Target, sporulation protein Cse60 from an unclassified Candidatus Sumerlaeota organism (possibly a single domain): MNINDDDKIVVSILTAGDEASLEEKINNYLRNNPDKVLVAMQLEQVEYHARTGVVDFGLLVIMTMKIKK

Starting nanobody: QVQLVESGGGSVQAGGSLRLSCAASGKTSSIKSMGWFRQAPGKEREGVAALFVGFSFTYYADSVKGRFTVSLDNAKNTVYLQMNSLKPEDTALYYCAANTSRYVKILSDGGYDYWGQGTQVTVSA

Computed backbone of the complex, before any changes:
Amino acid sequence: MNINDDDKIVVSILTAGDEASLEEKINNYLRNNPDKVLVAMQLEQVEYHARTGVVDFGLLVIMTMKIKK
Amino acid sequence: QVQLVESGGGSVQAGGSLRLSCAASGKTSSIKSMGWFRQAPGKEREGVAALFVGFSFTYYADSVKGRFTVSLDNAKNTVYLQMNSLKPEDTALYYCAANTSRYVKILSDGGYDYWGQGTQVTVSA
Repeated sequence: MNINDDDKIVVSILTAGDEASLEEKINNYLRNNPDKVLVAMQLEQVEYHARTGVVDFGLLVIMTMKIKK
Repeated sequence: QVQLVESGGGSVQAGGSLRLSCAASGKTSSIKSMGWFRQAPGKEREGVAALFVGFSFTYYADSVKGRFTVSLDNAKNTVYLQMNSLKPEDTALYYCAANTSRYVKILSDGGYDYWGQGTQVTVSA
């Protein structure tokens, strides 16, 4: 049975509490996935609501990846 | 409208360095990300480096990673490409590009809304 690499799209969502932590997670993902190419990115700021009523902010990135041939 | 003007191109021997500049004017507050592209004669235009305005993430093509650095001077609305350890295969017309959407196709021609005229970089052996 032959298994071929096709143009497959994978979406990865990463979150962090600040820009530096998110950048580290993105770079770690890329390093750990050398078979994938980052083709698109969307960065969002998100709100987290604790039971205490405290509002925290975070970052979320949606990364669209393509698997290399 | 956004206008982009590249400068800083020239000729250099292999192993040398150049710094390209891209000055943005117009509705520059609408820019969400910027990138550098290059096109050698007879080849398709390829993405080189990208950055996001207001976020410290930068992304590089494998062929230039570790040699090229993209940066932004927000006060001057100018993005730079520092090119070190230049090789003859870096010879190309270099373009600056800008995107105004929160969604960006990284280092893809179709991911950028505005383009400069290009600046020539020639690296001799």

The target's site combines a helical face (Glu19 to Leu30) with a strand (Val37 to Gln45). The nanobody's CDR2 rests against hydrophobic target residues, including Leu22, Ile26, Leu30, Leu38 and Met41, while CDR3 forms backbone hydrogen bonds with the strand at Val39 and Met41. Numbering is sequential along each chain and follows no antibody scheme.

All structures and outcomes here are computed, and none is measured. Each variant is compared with the working design, the best so far, and every replacement is in the nanobody.

## Variant 1: position 56

In CDR2, p.Ser56Gly is predicted to strengthen binding. Serine hydrogen-bonds to the target's Glu23, whereas glycine only grazes it. The lost bond does not explain the gain, though glycine may allow a more comfortable loop conformation. Gly56 enters the working design.

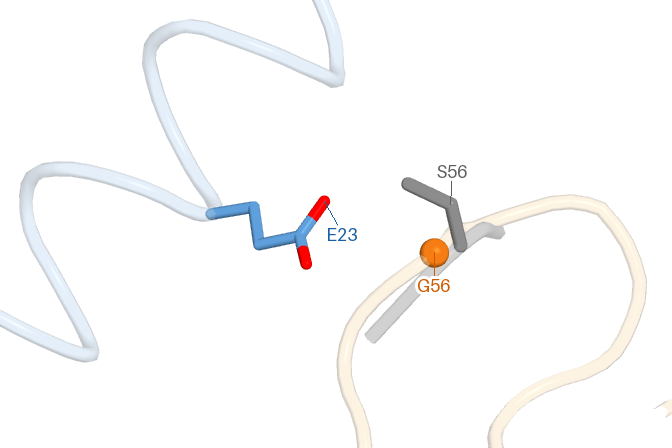
The p.Ser56Gly replacement beside target Glu23, with the old side chain in gray, the new in orange and target residues in blue. Throughout, dashed lines are the polar contacts of just the one model drawn; a bond that most other predictions lack is treated as absent in the text.

## Variant 2: position 106

In CDR3, p.Ile106Pro is predicted to weaken binding sharply. Isoleucine touches the target's Leu38, Ala40 and Met41 and makes a backbone hydrogen bond with Val39, but the variant cannot be placed reliably. Proline lacks an amide hydrogen and constrains the backbone, which probably disrupts pairing with the strand. Ile106 stays.

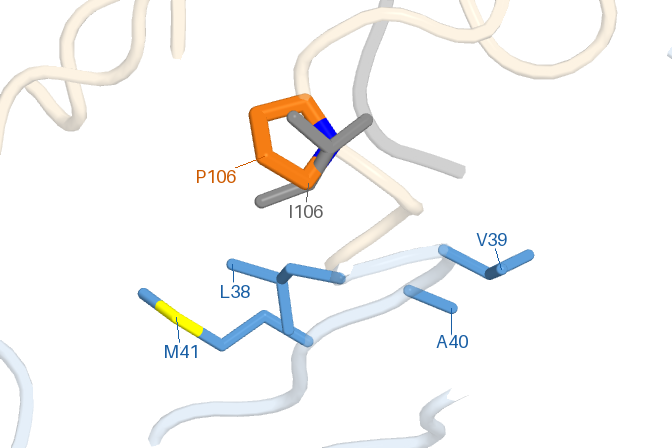
The p.Ile106Pro variant laid onto the earlier pose, with target residues Leu38 to Met41.

## Variant 3: position 106

With p.Ile106Val, the modelled interface improves. Valine keeps the backbone bond to target Val39 and lies against Leu38, Val39 and Ala40, no longer reaching Met41. It retains the β-branching that suits strands, and being one carbon smaller may ease the fit. Val106 is carried forward.

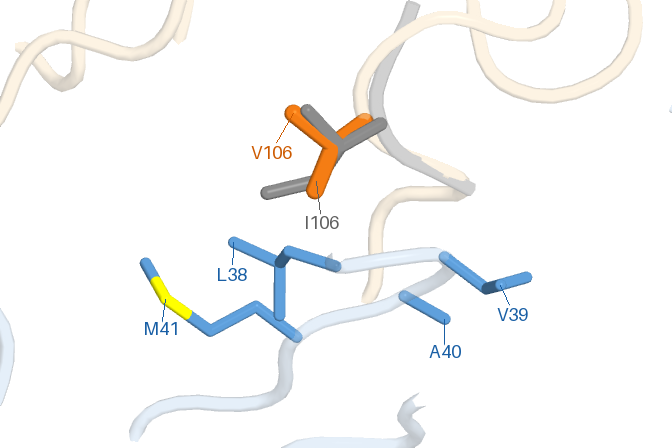
The p.Ile106Val replacement with target residues Leu38 to Met41.

## Variant 4: position 59

The CDR2 replacement p.Tyr59Gln comes out far behind in the prediction. Tyrosine covers the target's Leu30 and Leu38 and hydrogen-bonds to the Leu38 backbone; glutamine yields no dependable pose. A flexible amide is probably a poor substitute for a ring against these leucines. Tyr59 remains.

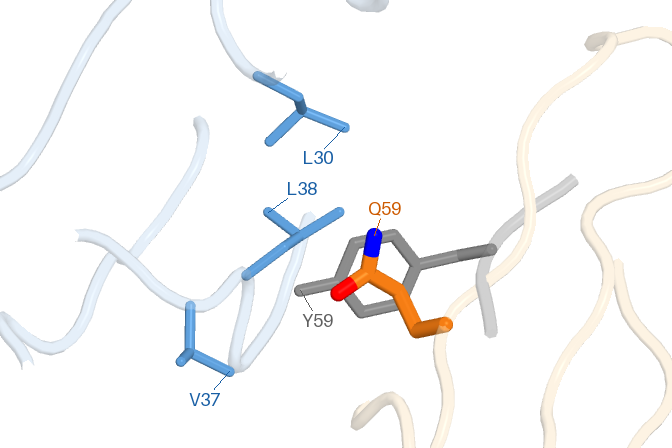
The p.Tyr59Gln replacement near target Leu30, Val37 and Leu38.

## Variant 5: position 102

In CDR3, p.Arg102Ser is computed to be favorable. Arginine forms a salt bridge with target Glu44 and a hydrogen bond to the Leu43 backbone. Serine hydrogen-bonds to Glu44 and pairs with Leu43 backbone to backbone, an extension of the strand pairing that may outweigh the salt bridge. Ser102 is adopted.

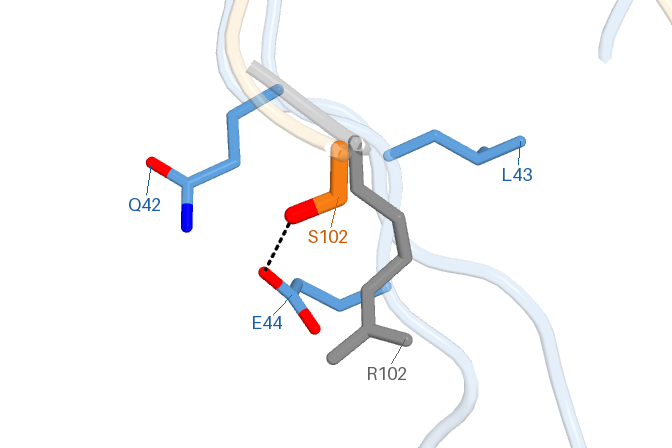
The p.Arg102Ser replacement alongside target Gln42, Leu43 and Glu44.

## Variant 6: positions 59 and 108

Together, p.Tyr59Trp and p.Ser108Leu are expected to hurt considerably. Beforehand, Tyr59 engages target Leu30 and Leu38, while Ser108 in CDR3 brushes Met1 and Asn2. The variant has no trustworthy pose, and the effects of the two larger side chains cannot be separated. Neither is kept.

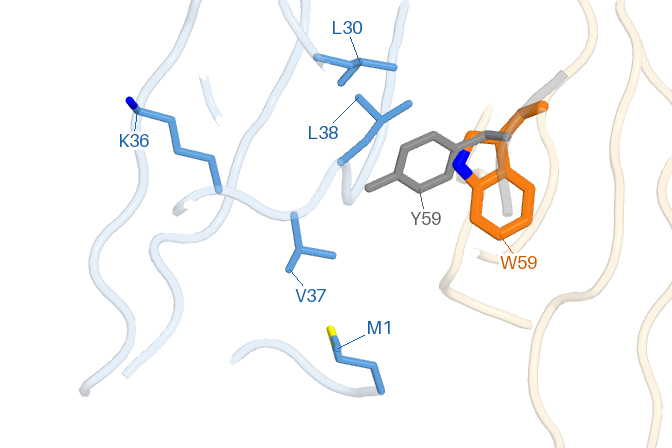
The p.Tyr59Trp replacement with target Met1, Leu30 and Lys36 to Leu38.

## Variant 7: positions 59 and 107

When p.Tyr59Trp is paired with p.Leu107Tyr, the modelled interface deteriorates severely. Leu107 in CDR3 originally meets target Met1 through packing and a backbone hydrogen bond, and the variant's placement is again uncertain. Trp59, which lacks tyrosine's hydroxyl, is a suspect common to both pairs, but it is never tested alone. Both replacements are dropped.

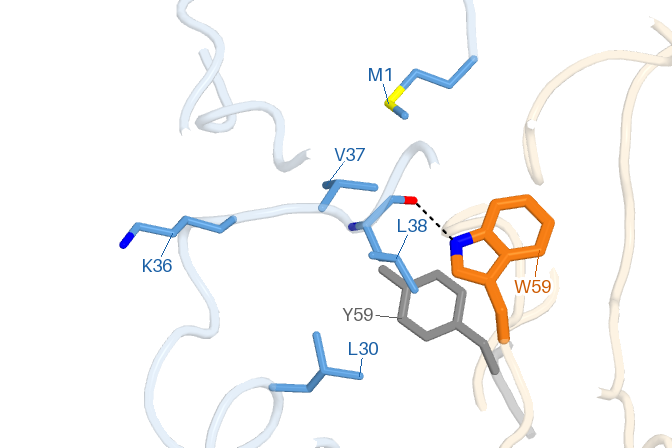
The p.Tyr59Trp replacement in this variant, near target Met1, Leu30 and Leu38.

## Variant 8: positions 57 and 106

Combining p.Phe57Ser with p.Val106Trp is computed to be highly unfavorable. Phe57 in CDR2 spans target Ile26, Asn27, Leu30, Leu38 and Met41, and Val106 sits against the strand. No reliable pose emerges. Losing the ring could uncover the hydrophobic patch, tryptophan could crowd the strand, or both. The working design is unchanged.

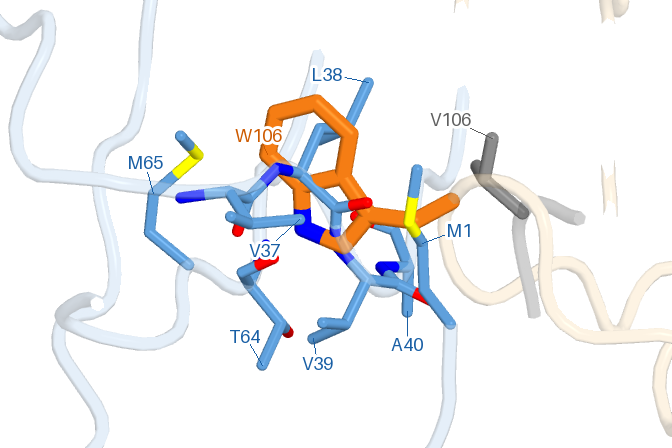
The p.Val106Trp replacement laid onto the earlier pose, near target Val37 to Ala40.

## Variant 9: position 52

In CDR2, p.Phe52Trp comes out ahead in the prediction. Both rings rest on the target's Met41, so no new partner accounts for the gain. The broader indole may cover the methionine more fully. Trp52 joins the working design.

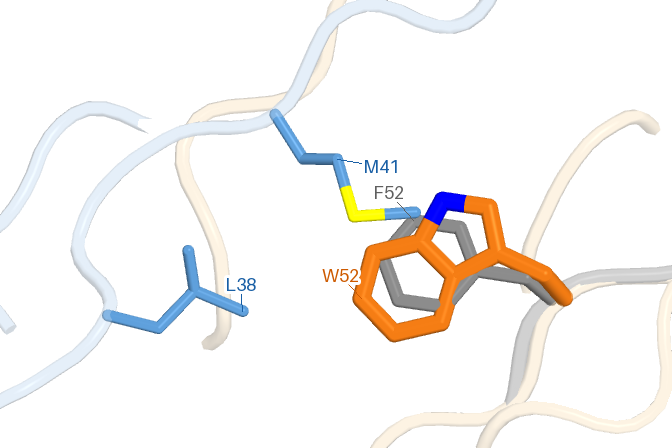
The p.Phe52Trp replacement beside target Leu38 and Met41.

## Variant 10: positions 54 and 55

The CDR2 pair p.Gly54Lys and p.Phe55Ile is expected to help. Where glycine hardly reaches target Glu19, lysine forms a salt bridge with it and also touches Leu59. Isoleucine keeps phenylalanine's contacts with target Glu19, Leu22 and Leu43 but gives up Glu23, Ile26 and Met41. The charge pairing is a plausible benefit, although neither replacement can be credited alone. Both are carried forward.

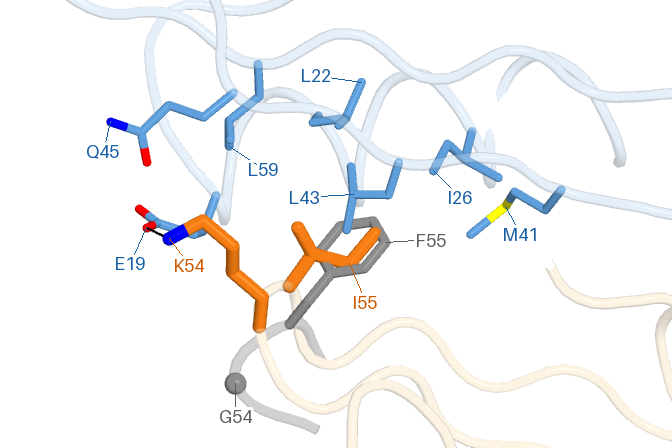
The p.Gly54Lys and p.Phe55Ile replacements, with target residues including Glu19, Leu22, Leu43 and Leu59.

## Variant 11: position 104

In CDR3, p.Val104Trp is predicted to weaken binding substantially. Tryptophan keeps valine's backbone bond to target Met41 and adds packing there, while Trp52 gains target Leu43 and Val61. However, Lys54 loses target Leu59, and Ile55 loses Leu22 and Leu43. The added bulk seems to displace CDR2. Val104 stays.

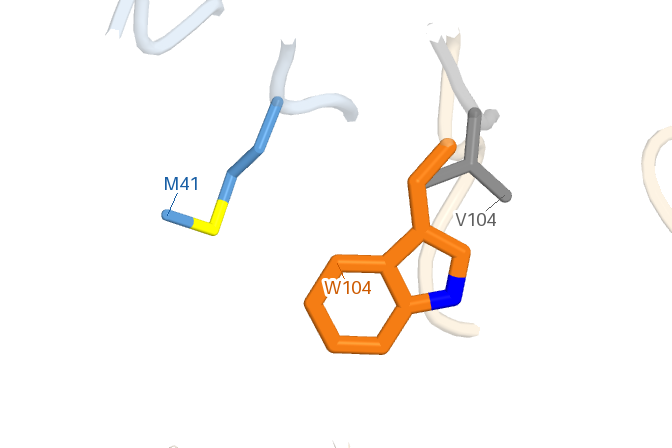
The p.Val104Trp replacement next to target Met41.

## Variant 12: position 106

Restoring the starting residue with p.Val106Ile comes out far behind in the prediction. Both side chains touch target Leu38, Val39 and Ala40, with the same backbone bond to Val39, so local contacts do not explain the drop. Elsewhere, Ile55 loses target Leu22, which may indicate a shifted fit. Val106 is retained.

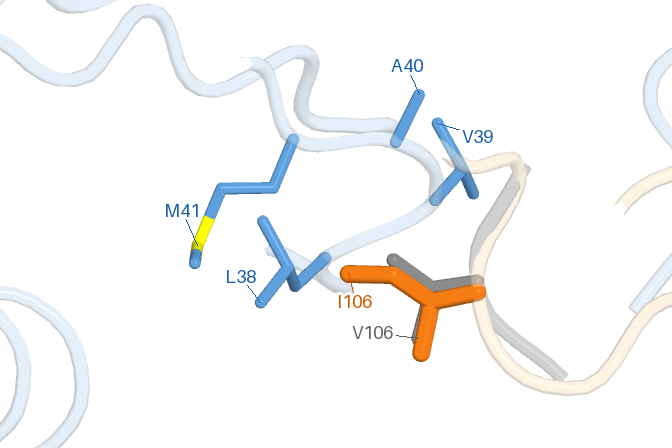
The p.Val106Ile replacement against target residues Leu38 to Met41.

## Variant 13: position 102

With p.Ser102Asp, predicted binding is essentially unchanged. The backbone bond to target Leu43 persists, while serine's hydrogen bond to Glu44 gives way to two nearby negative charges. This tolerance suggests that backbone pairing matters more here than complementing Glu44. Ser102 remains.

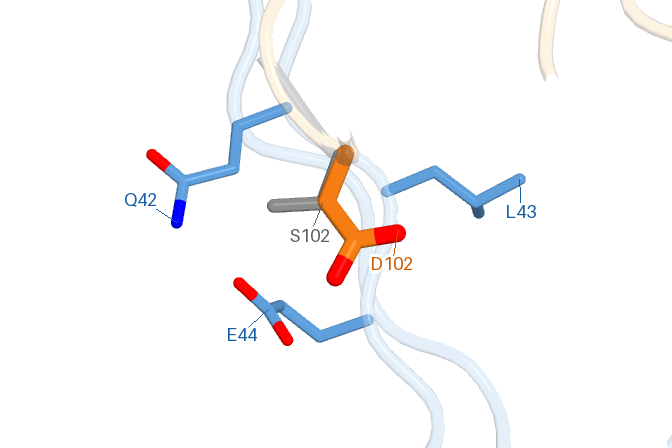
The p.Ser102Asp replacement alongside target Gln42, Leu43 and Glu44.

## Variant 14: position 55

The modelled interface deteriorates markedly with p.Ile55Thr. Isoleucine nestles against target Glu19, Leu22 and Leu43, whereas the threonine variant cannot be positioned with confidence. Threonine is also β-branched, but is probably too small and polar for the two leucines. Ile55 stays.

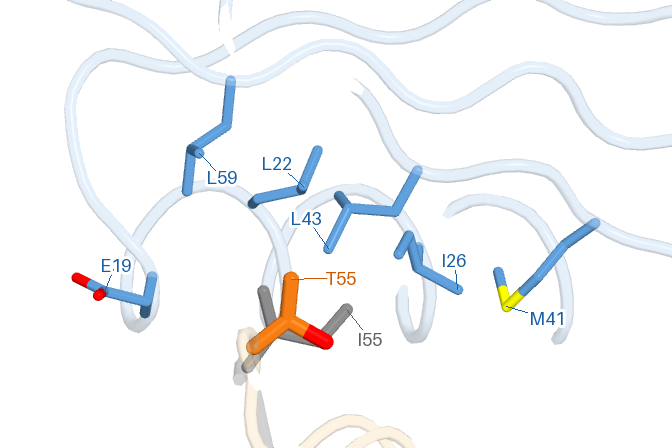
The p.Ile55Thr replacement, with target residues including Glu19, Leu22 and Leu43.

## Variant 15: positions 57 and 108

Jointly, p.Phe57Asn and p.Ser108His are expected to hurt badly. In the working design, Phe57 covers the target's patch around Ile26, Leu30 and Met41, and Ser108 hydrogen-bonds to Asn2. The variant's pose is unresolved. Putting a polar residue on that patch is a likely cause, but histidine may contribute. Neither is adopted.

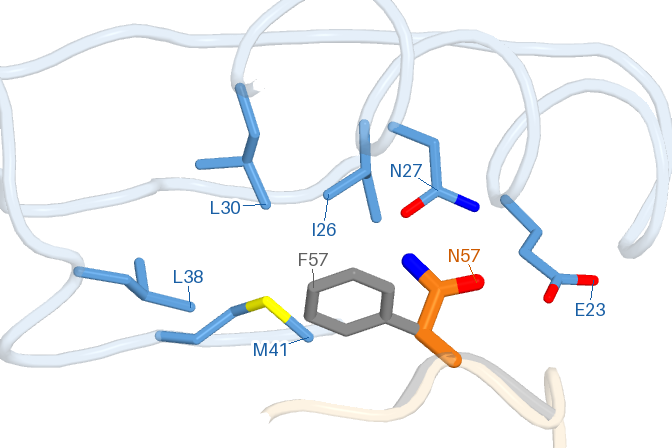
The p.Phe57Asn replacement laid onto the earlier pose, near target Ile26, Leu30, Leu38 and Met41.

## Variant 16: position 59

On its own, p.Tyr59Asn is computed to be strongly unfavorable. Asparagine only skims target Leu38, giving up tyrosine's packing with both leucines and its hydrogen bond. Ile55 also loses target Leu22, and framework Asp62 loses a salt bridge to target Lys68. As with glutamine, an amide seems unable to stand in for the ring. Tyr59 is kept.

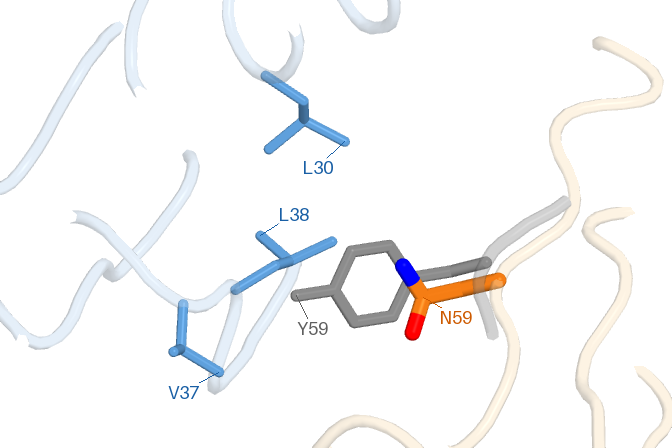
The p.Tyr59Asn replacement near target Leu30, Val37 and Leu38.

## Variant 17: position 104

The replacement p.Val104Phe is predicted to weaken binding greatly. Phenylalanine preserves the backbone bond to target Met41 and adds packing on it; Trp52 gains target Gln42 and Leu43, and Val106 gains Met41. Yet Lys54 and Ile55 lose the same contacts as with Trp104, again suggesting that a ring here dislodges CDR2. Val104 remains.

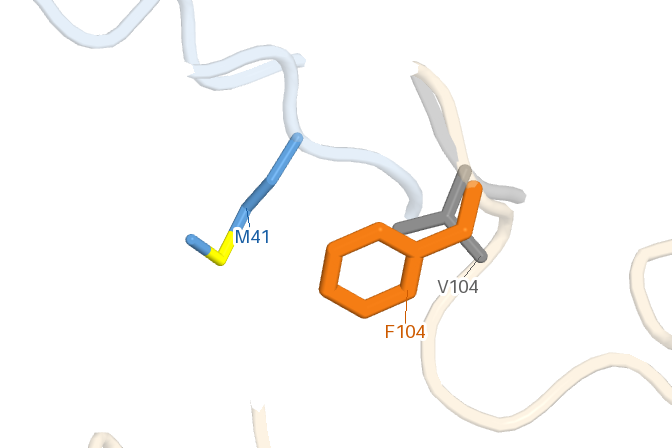
The p.Val104Phe replacement next to target Met41.

## The resulting design

The best design overall is variant 10, which carries p.Phe52Trp, p.Gly54Lys, p.Phe55Ile, p.Ser56Gly, p.Arg102Ser and p.Ile106Val. It comes out far ahead of the starting nanobody in the prediction, with a confidently modelled interface.

Final sequence: QVQLVESGGGSVQAGGSLRLSCAASGKTSSIKSMGWFRQAPGKEREGVAALWVKIGFTYYADSVKGRFTVSLDNAKNTVYLQMNSLKPEDTALYYCAANTSSYVKVLSDGGYDYWGQGTQVTVSA

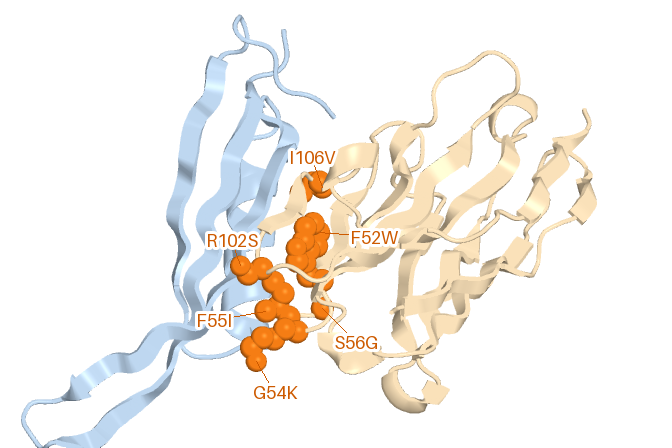
The whole final complex, with the target in pale blue, the nanobody in pale orange and side chains that differ from the start as orange spheres.

## What the predictions favor

In CDR2, the predictions favor hydrophobic coverage of the target: Trp52 on Met41, Ile55 on Leu22 and Leu43, Phe57 across Ile26, Leu30, Leu38 and Met41, and Tyr59 on Leu30 and Leu38 with a hydrogen bond to the Leu38 backbone. They also favor glycine at 56 and, in combination with Ile55, a lysine at 54 facing target Glu19.

In CDR3, they favor compact residues whose backbones pair with the target's strand: serine or aspartate at 102 opposite Leu43, valine at 104 opposite Met41 and valine at 106 opposite Val39. Leu107 and Ser108 add hydrogen bonds to the target's N-terminus, though neither is varied alone.

The predictions argue against threonine at 55, amides at 59, aromatic rings at 104, and proline or even isoleucine at 106. Polar residues at 57 and tryptophan at 59 or 106 also look risky, on the evidence of paired replacements only. Extra contacts near the strand appear not to pay when they cost CDR2 its hold on the target's Leu22 and Leu43.